# Mutating a nanobody against a LytTR family regulator

The target was a LytTR family transcriptional regulator from Burkholderiales.

Target sequence: MTVRYLIVDDEAPSRANLRLALAAHPDWRLVAECDGTAAARAALAAQDVDVIFLDIQMPAESGLVLAREISRLPAPPLIVFVTAYSEHAIDAFEVHALDYLLKPLNDARLSQAVERIGAMLGQRQREAYGAALRDYVDAGADQAKAALERINVRSVGRIEQILVADILWIESAGNYVELHLAGRTVLHRITLNRLETLLAPDDFLRVHRGVIVRRGEIARLDAVGDGGYRLTLRCGAAVAVSERYLGALKSAM

Starting nanobody, numbered sequentially along the chain: QVQLQESGGGLVQAGGSLRLSCTTSGLTFNIVLLSWFRQAPGEEREFVGAIRYISGSTDYADSVKGRFTISRDNAKNTFYLQMNSLKTEDTAVYYCAAYRGEGGSFGNVKKYWGQGTQVTVSS

Folding the sequences together gives this model.
Amino acid sequence: MTVRYLIVDDEAPSRANLRLALAAHPDWRLVAECDGTAAARAALAAQDVDVIFLDIQMPAESGLVLAREISRLPAPPLIVFVTAYSEHAIDAFEVHALDYLLKPLNDARLSQAVERIGAMLGQRQREAYGAALRDYVDAGADQAKAALERINVRSVGRIEQILVADILWIESAGNYVELHLAGRTVLHRITLNRLETLLAPDDFLRVHRGVIVRRGEIARLDAVGDGGYRLTLRCGAAVAVSERYLGALKSAM
Amino acid sequence: QVQLQESGGGLVQAGGSLRLSCTTSGLTFNIVLLSWFRQAPGEEREFVGAIRYISGSTDYADSVKGRFTISRDNAKNTFYLQMNSLKTEDTAVYYCAAYRGEGGSFGNVKKYWGQGTQVTVSS
């Protein structure tokens, strides 16, 4: 299957490097090289495009403006964001299950992206992809701050949405959290502090520096010596409670 | 079944260094994240650091950032915790953990723990 791709980057050496690296993938055909969003819009209007390699940081107009427009298409092309490293950019891409490449390009990382995109193009994931892309591009807009309702998790060839309503309790693992649902655990790249700000406080309660629980899951609180407590959840899980959080927990019981 | 074994623990003077190893065995494909945790006597297990299996991106707790480094040897199915500038408060049992996801997915993971290795930092 031939994959038709577009390169959007204001820097000619960056475009050339990506074009040459993609030459190793003969099923991929370059439709156009664009030095900005205006040329990219023209190319998208003129031809069918399966994949866009899109630089975010361009002088005249950010690639995010184009990404927002693409997100509104009924069957949007897949976007691979091309960026210089930034912890915030990496977090945002992974939170929204979006593809990205770091500058300078790495052949192994490009090959992995090519394989993922090939799998995505071979199935009915375009509506889910469009939703994930819209979620990303709208996260920094004037959208009213609402409690998070779903979390997008990427697997091979698909995006799965995890409903926040299905989460029973959450445990920190650094820049990742373990989301504990009935019968499974989801690993998601977000800090517990950040996630707490996105969760409805009527539904979730922090009980430890590393643990958030659904209020409706609280079943029993036991003292375990010297200011320590253990909280048993209705699902059967037991979590530690520190004295700092005890007042709020007792009020919620 | 993923199995993990830590090694390299022991007694070390404050200011010294120690390198822990975690060897993985069994069905090791589909690992998505490798992590180190520690537990001091009378305290809860706490996060030390992690490395993403594919990307190699690392993350560290603030208490060890700049002193500890996680690395991986693909050929030996082993990942490491290099601990420098050790302090007495680093005394703990250190555990490695691995998260395995079906098809490399974060959407349904199982966590596997090692047995732990003691690190003791004397003043």

All structures and all gains or losses in binding were computed predictions, unconfirmed by experiment.

## Y99R/G107K/N108D

The CDR3 variant Y99R/G107K/N108D scored far below the starting nanobody, which remained the parent sequence. Binder Tyr99 had hydrogen-bonded to target Glu178 and rested against Leu187, while binder Gly107 and Asn108 only grazed the surface. Losing the tyrosine may have mattered, but the variant could not be placed reliably, leaving the cause uncertain.

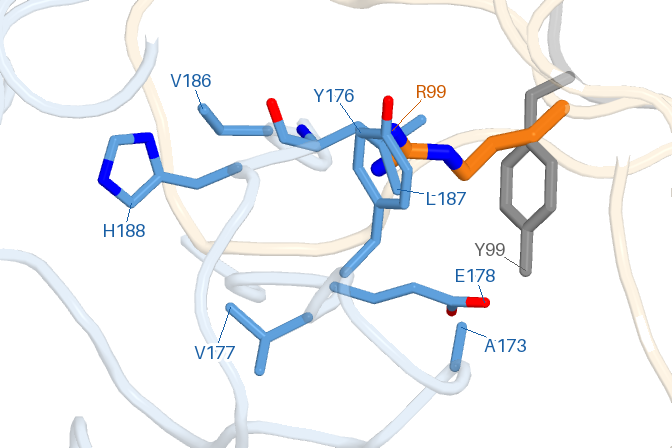
Y99R on the parent pose, with the old side chain gray, the new one orange and target residues, including Glu178 and Leu187, blue. In every panel, a dashed line is a polar contact in that particular model; the description keeps to bonds found in a majority of the models.

## G103R/V109A

G103R/V109A was predicted to be strongly damaging. Binder Ala109 kept the backbone hydrogen bond to target Thr185 but lost valine's packing against Thr185 and Leu187. The new Arg103 found no lasting partner, and the nanobody shifted. Alanine may have been too small to support the backbone pairing.

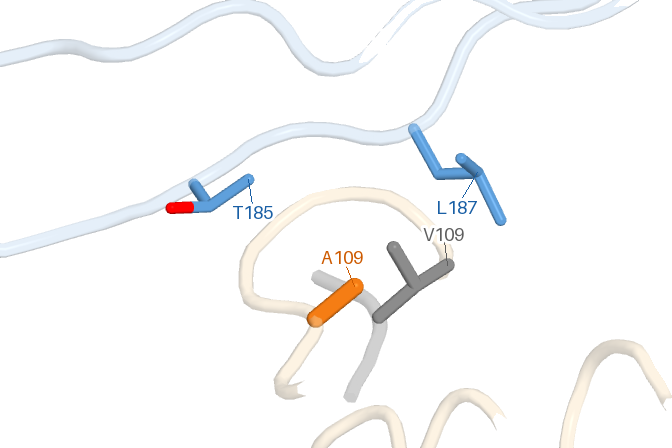
V109A beside target Thr185 and Leu187.

## D59T/F106M

D59T/F106M scored far below the parent sequence. Binder Thr59 still touched target Asn175 but lacked aspartate's hydrogen bond, and binder Glu44 lost its bond to target His208. The new Met106 preserved phenylalanine's contacts with target Leu187 and also reached Tyr176. The missing bonds or the exchange of a rigid ring for a flexible chain could have been responsible.

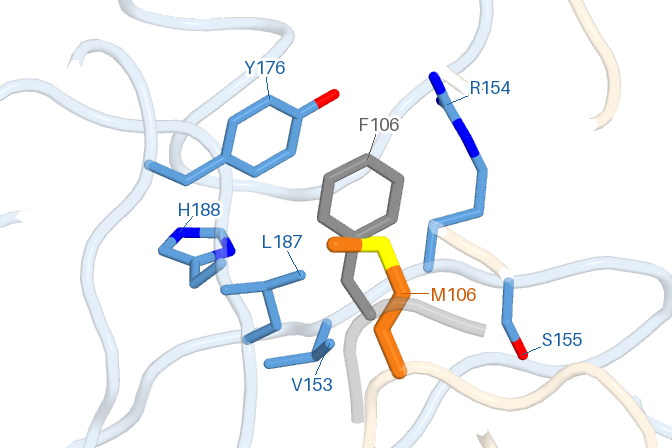
F106M near target Tyr176 and Leu187.

## Y99P/F106R

The prediction for Y99P/F106R was severely damaging. Both mutations removed aromatic rings that had lain against target Leu187, and no dependable binding arrangement emerged. Proline restricts the backbone and arginine suits a hydrophobic patch poorly, so either was a plausible cause.

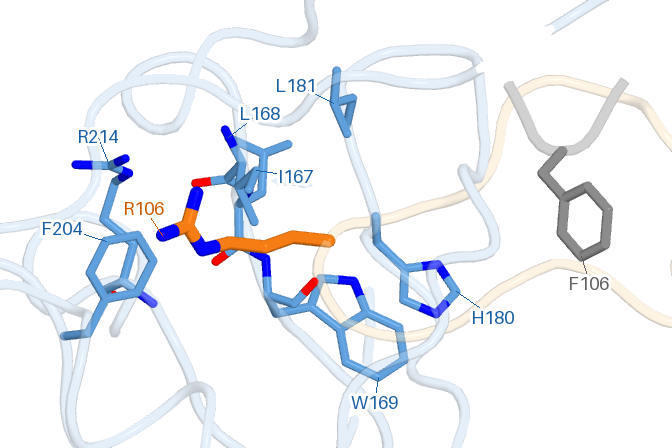
F106R overlaid on the parent pose, with target Trp169, His180 and Phe204.

## F29S/R52Q

F29S/R52Q was predicted to be advantageous and became the parent sequence. In CDR2, Arg52 had formed a salt bridge with target Glu94 but also sat near the positive Arg189. Glutamine gave up the bridge and some packing while keeping the hydrogen bond to target Tyr176, so relief of repulsion may have outweighed the losses. Binder Ser55 also gained a backbone hydrogen bond with target Gln112. CDR1 position 29 made no persistent contact before or after, and its contribution was unresolved.

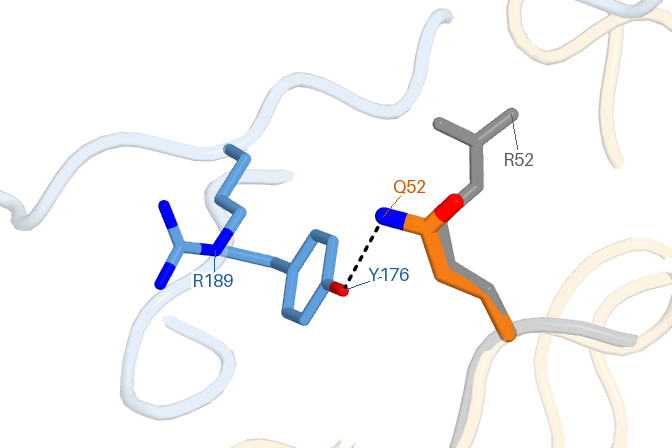
R52Q beside target Tyr176 and Arg189, with the earlier binder overlaid on the new pose.

## L33T/Y99E/K111G

L33T/Y99E/K111G scored far below the new parent sequence and had no reliable modelled placement. Binder Leu33 had packed against target Tyr176 and Leu187, and binder Tyr99 and Lys111 had held target Glu178 through a hydrogen bond and a salt bridge. Removing both partners and adding an acid probably made that site repulsive.

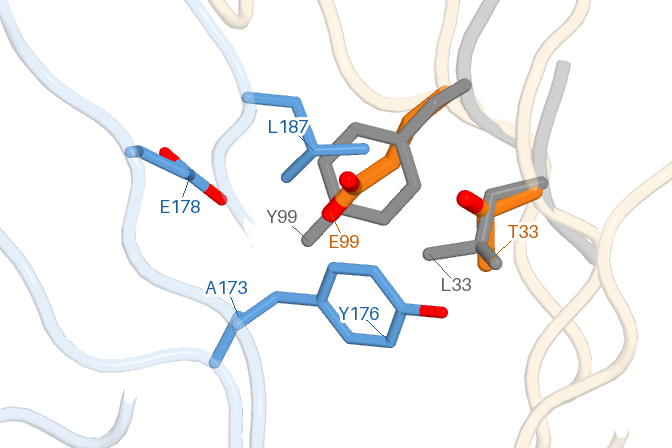
Y99E and L33T on the parent pose, near target Tyr176, Glu178 and Leu187.

## L33E/G107F

L33E/G107F was predicted to be highly damaging. Binder Phe107 added packing against target Val153, Ser155, Arg158 and Glu160. However, binder Glu33 touched target Tyr176 without reaching Leu187 as leucine had, and the bond to target Gln112 disappeared. A charge beside the hydrophobic patch may have been costly, although the bulky phenylalanine could also have contributed.

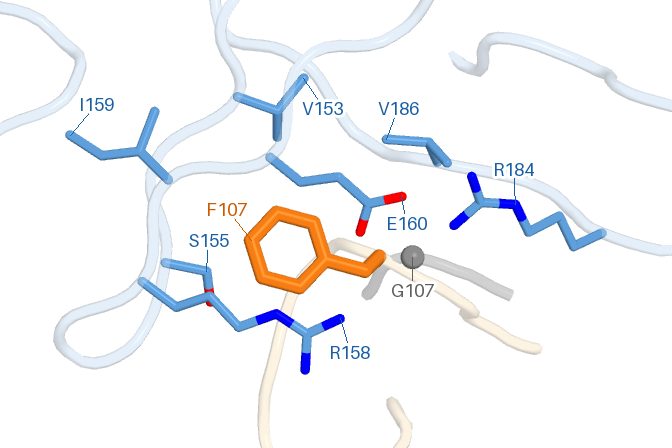
G107F among target Val153, Ser155, Arg158 and Glu160.

## I54G/S57D/G107V

I54G/S57D/G107V scored above the parent sequence and was carried forward. Binder Val107 retained glycine's backbone hydrogen bond to target Arg184 and nestled against Val153, Glu160, Ile162 and Val186, a largely nonpolar site suited to a small branched side chain. In CDR2, Asp57 turned a glancing contact with target Arg109 into a salt bridge and hydrogen-bonded to Gln112. Either gain could have helped, whereas binder Gly54 merely brushed target Glu115.

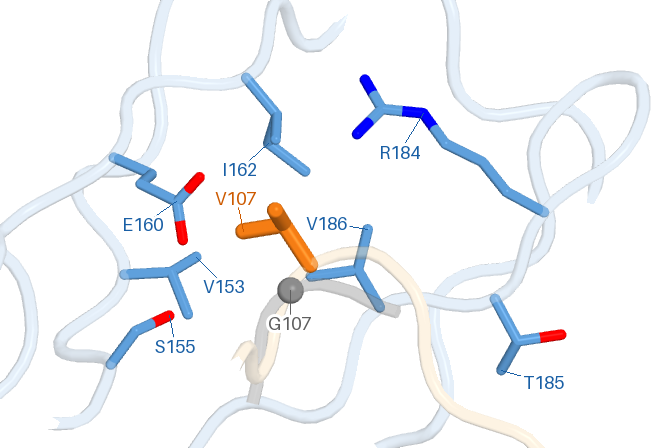
G107V among target Val153, Glu160, Ile162 and Val186.

## G103R/G104V

G103R/G104V was predicted to be damaging. The two CDR3 glycines had hardly touched the target, whereas Arg103 made a backbone hydrogen bond with target Arg158 and Val104 leaned on target Val156. These added contacts did not explain the decline; the loop may have needed glycine's backbone freedom.

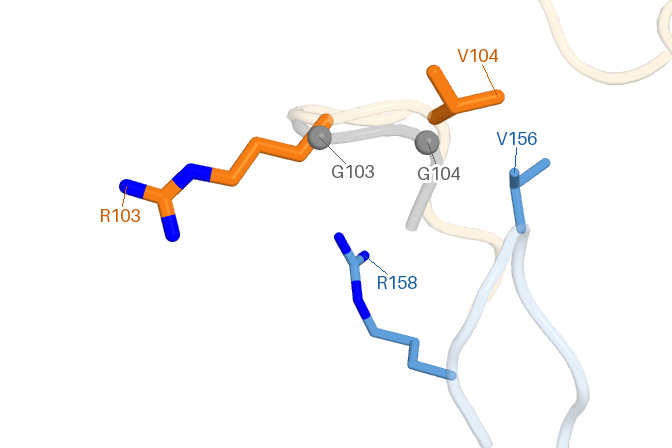
G103R and G104V near target Val156 and Arg158.

## D59G/S105N

With D59G/S105N, the nanobody scored below the parent sequence. Removing binder Asp59 sacrificed a hydrogen bond to target Asn175 and a salt bridge to Arg189. Binder Asp57 switched from target Arg109 to Arg189, apparently without making up the loss. Binder position 105 stayed marginal to the interface.

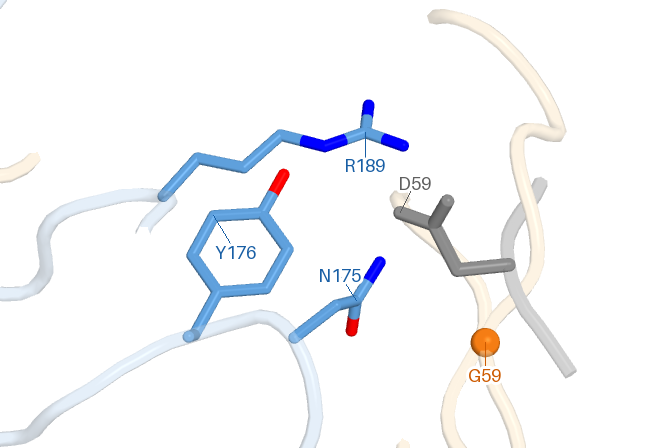
D59G beside target Asn175, Tyr176 and Arg189.

## Y99F/F106Y/V109M

Y99F/F106Y/V109M was predicted to be strongly damaging, although each mutation was conservative. Binder Phe99 kept its packing but lacked the hydroxyl that had bonded to target Glu178. Binder Tyr106 lost contact with target Ser155, and binder Val107 with target Ile162, while the longer Met109 added target Val186. The missing hydroxyl was a plausible cause but was not tested alone.

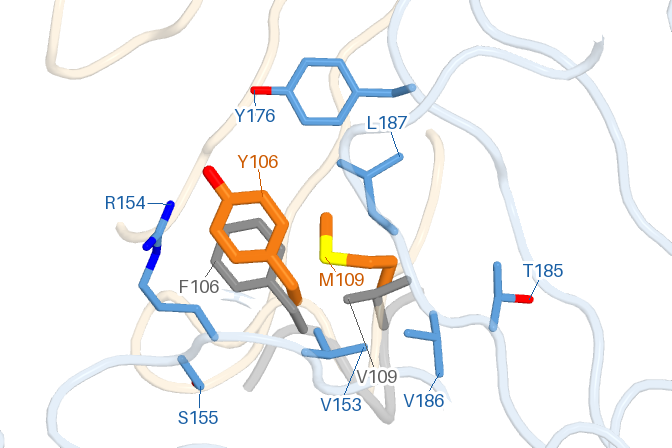
F106Y and V109M near target Ser155, Thr185, Val186 and Leu187.

## L33F/F106Y/V107I

The variant L33F/F106Y/V107I scored below the parent sequence. All three larger side chains kept their predecessors' partners, and binder Tyr106 also reached target Arg154. Elsewhere, binder Asp59 lost its salt bridge to target Arg189, suggesting that extra bulk disturbed the fit.

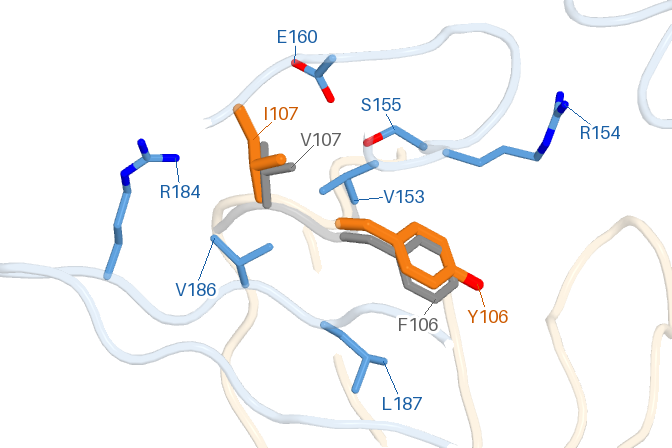
F106Y and V107I near target Val153, Arg154, Ser155 and Leu187.

## N30R/R100L

N30R/R100L was predicted to be advantageous and became the parent sequence. Neither binder position, in CDR1 and CDR3 respectively, touched the target consistently before or after, so direct contacts offered no explanation. Binder Asp57 gained a salt bridge to target Arg189 while binder Asp59 lost its hydrogen bond to target Asn175, perhaps reflecting an indirect adjustment of the loops.

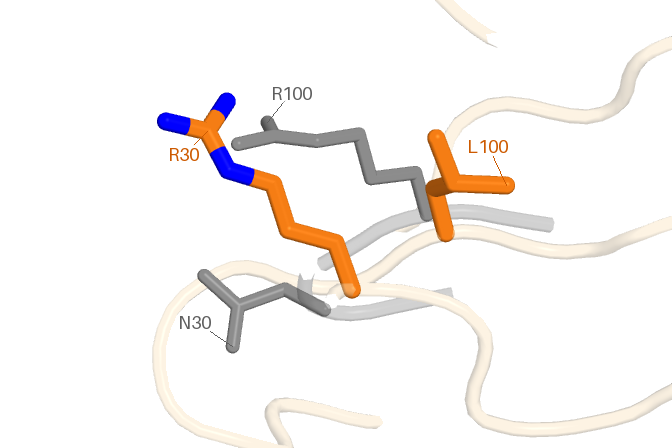
N30R and R100L, with no target residue close enough to show.

## L33A/A50Y/T58V

L33A/A50Y/T58V scored far below the parent sequence. Binder Ala33 lost leucine's packing against target Tyr176 and Leu187, the new Tyr50 pressed against Tyr176, and binder Val58 had no stable partner. The nanobody shifted and lost salt bridges to target Arg116 and Arg189. Redistributing bulk around Tyr176 may have unseated it.

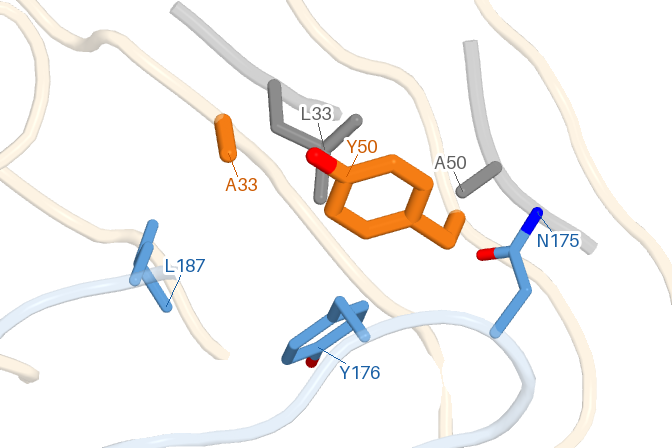
A50Y and L33A beside target Asn175, Tyr176 and Leu187.

## S55R/G56N/S105G

A severely damaging effect was predicted for S55R/G56N/S105G. All three original residues had only skimmed the target. Binder Arg55 now bonded to target Glu94 and Tyr100 but approached the positive Arg116 and Arg154, while the other two replacements made little or no contact. The nanobody moved, losing its salt bridge to target Arg116 and backbone bonds to Val156 and Arg158. Charge repulsion was a likely contributor.

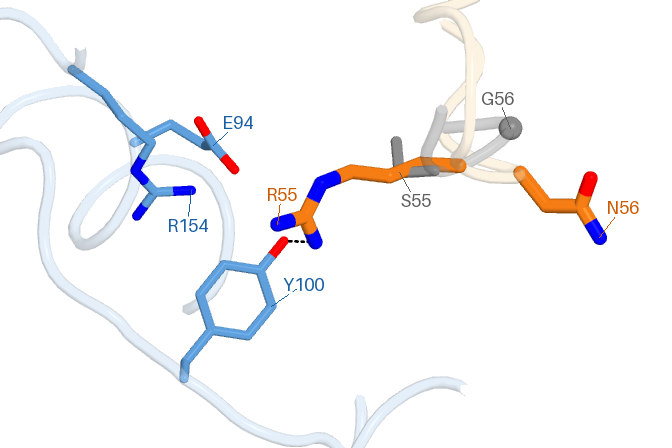
S55R and G56N with target Glu94, Tyr100 and Arg154, the earlier binder overlaid on the new pose.

## S105W/V107T

S105W/V107T scored below the parent sequence. Binder Thr107 gained a hydrogen bond to target Glu160 but lost contact with Ile162. Binder Trp105 added packing against target Ser155 and Arg158, yet the neighbouring Gly103 and Gly104 lost their backbone bonds to the target. Polarity in the hydrophobic site or crowding of the loop could have outweighed the gains.

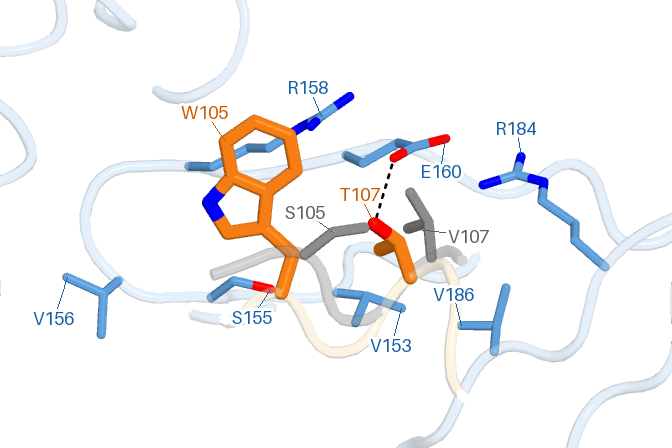
V107T and S105W near target Val153, Ser155, Arg158 and Glu160.

## F29S/N30R/R52Q/I54G/S57D/R100L/G107V

The best design combined F29S/R52Q, I54G/S57D/G107V and N30R/R100L. It scored far above the starting nanobody, and its interface was predicted with confidence.

Final sequence: QVQLQESGGGLVQAGGSLRLSCTTSGLTSRIVLLSWFRQAPGEEREFVGAIQYGSGDTDYADSVKGRFTISRDNAKNTFYLQMNSLKTEDTAVYYCAAYLGEGGSFVNVKKYWGQGTQVTVSS

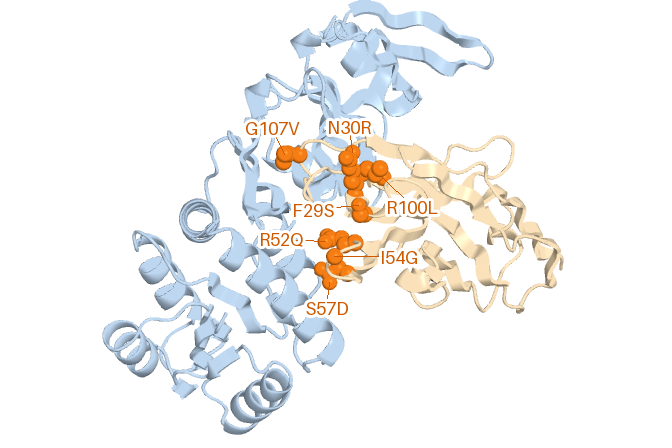
The final complex, with the target pale blue, the binder pale orange and the mutated side chains as orange spheres.

## What the predictions favored

The predictions favored hydrophobic cover for target Leu187, supplied by binder Leu33, Tyr99, Phe106 and Val109, with the last two also pairing their backbones with the target strand. Target Glu178 was best served by binder Tyr99's hydroxyl and Lys111's positive charge. At binder position 107, compact, nonpolar valine appeared to suit the site around target Val153, Ile162 and Val186, and glycines were preferred at binder positions 103 and 104.

In CDR2, the favored pattern was a neutral hydrogen-bonding residue at 52 and aspartates at 57 and 59, facing target Arg109, Arg116 and Arg189. Because mutations always came in groups, these preferences remained inferences. The predictions argued against positive charge in CDR2, charged or undersized residues over target Leu187, and extra bulk that gained contacts at the expense of existing salt bridges and backbone bonds.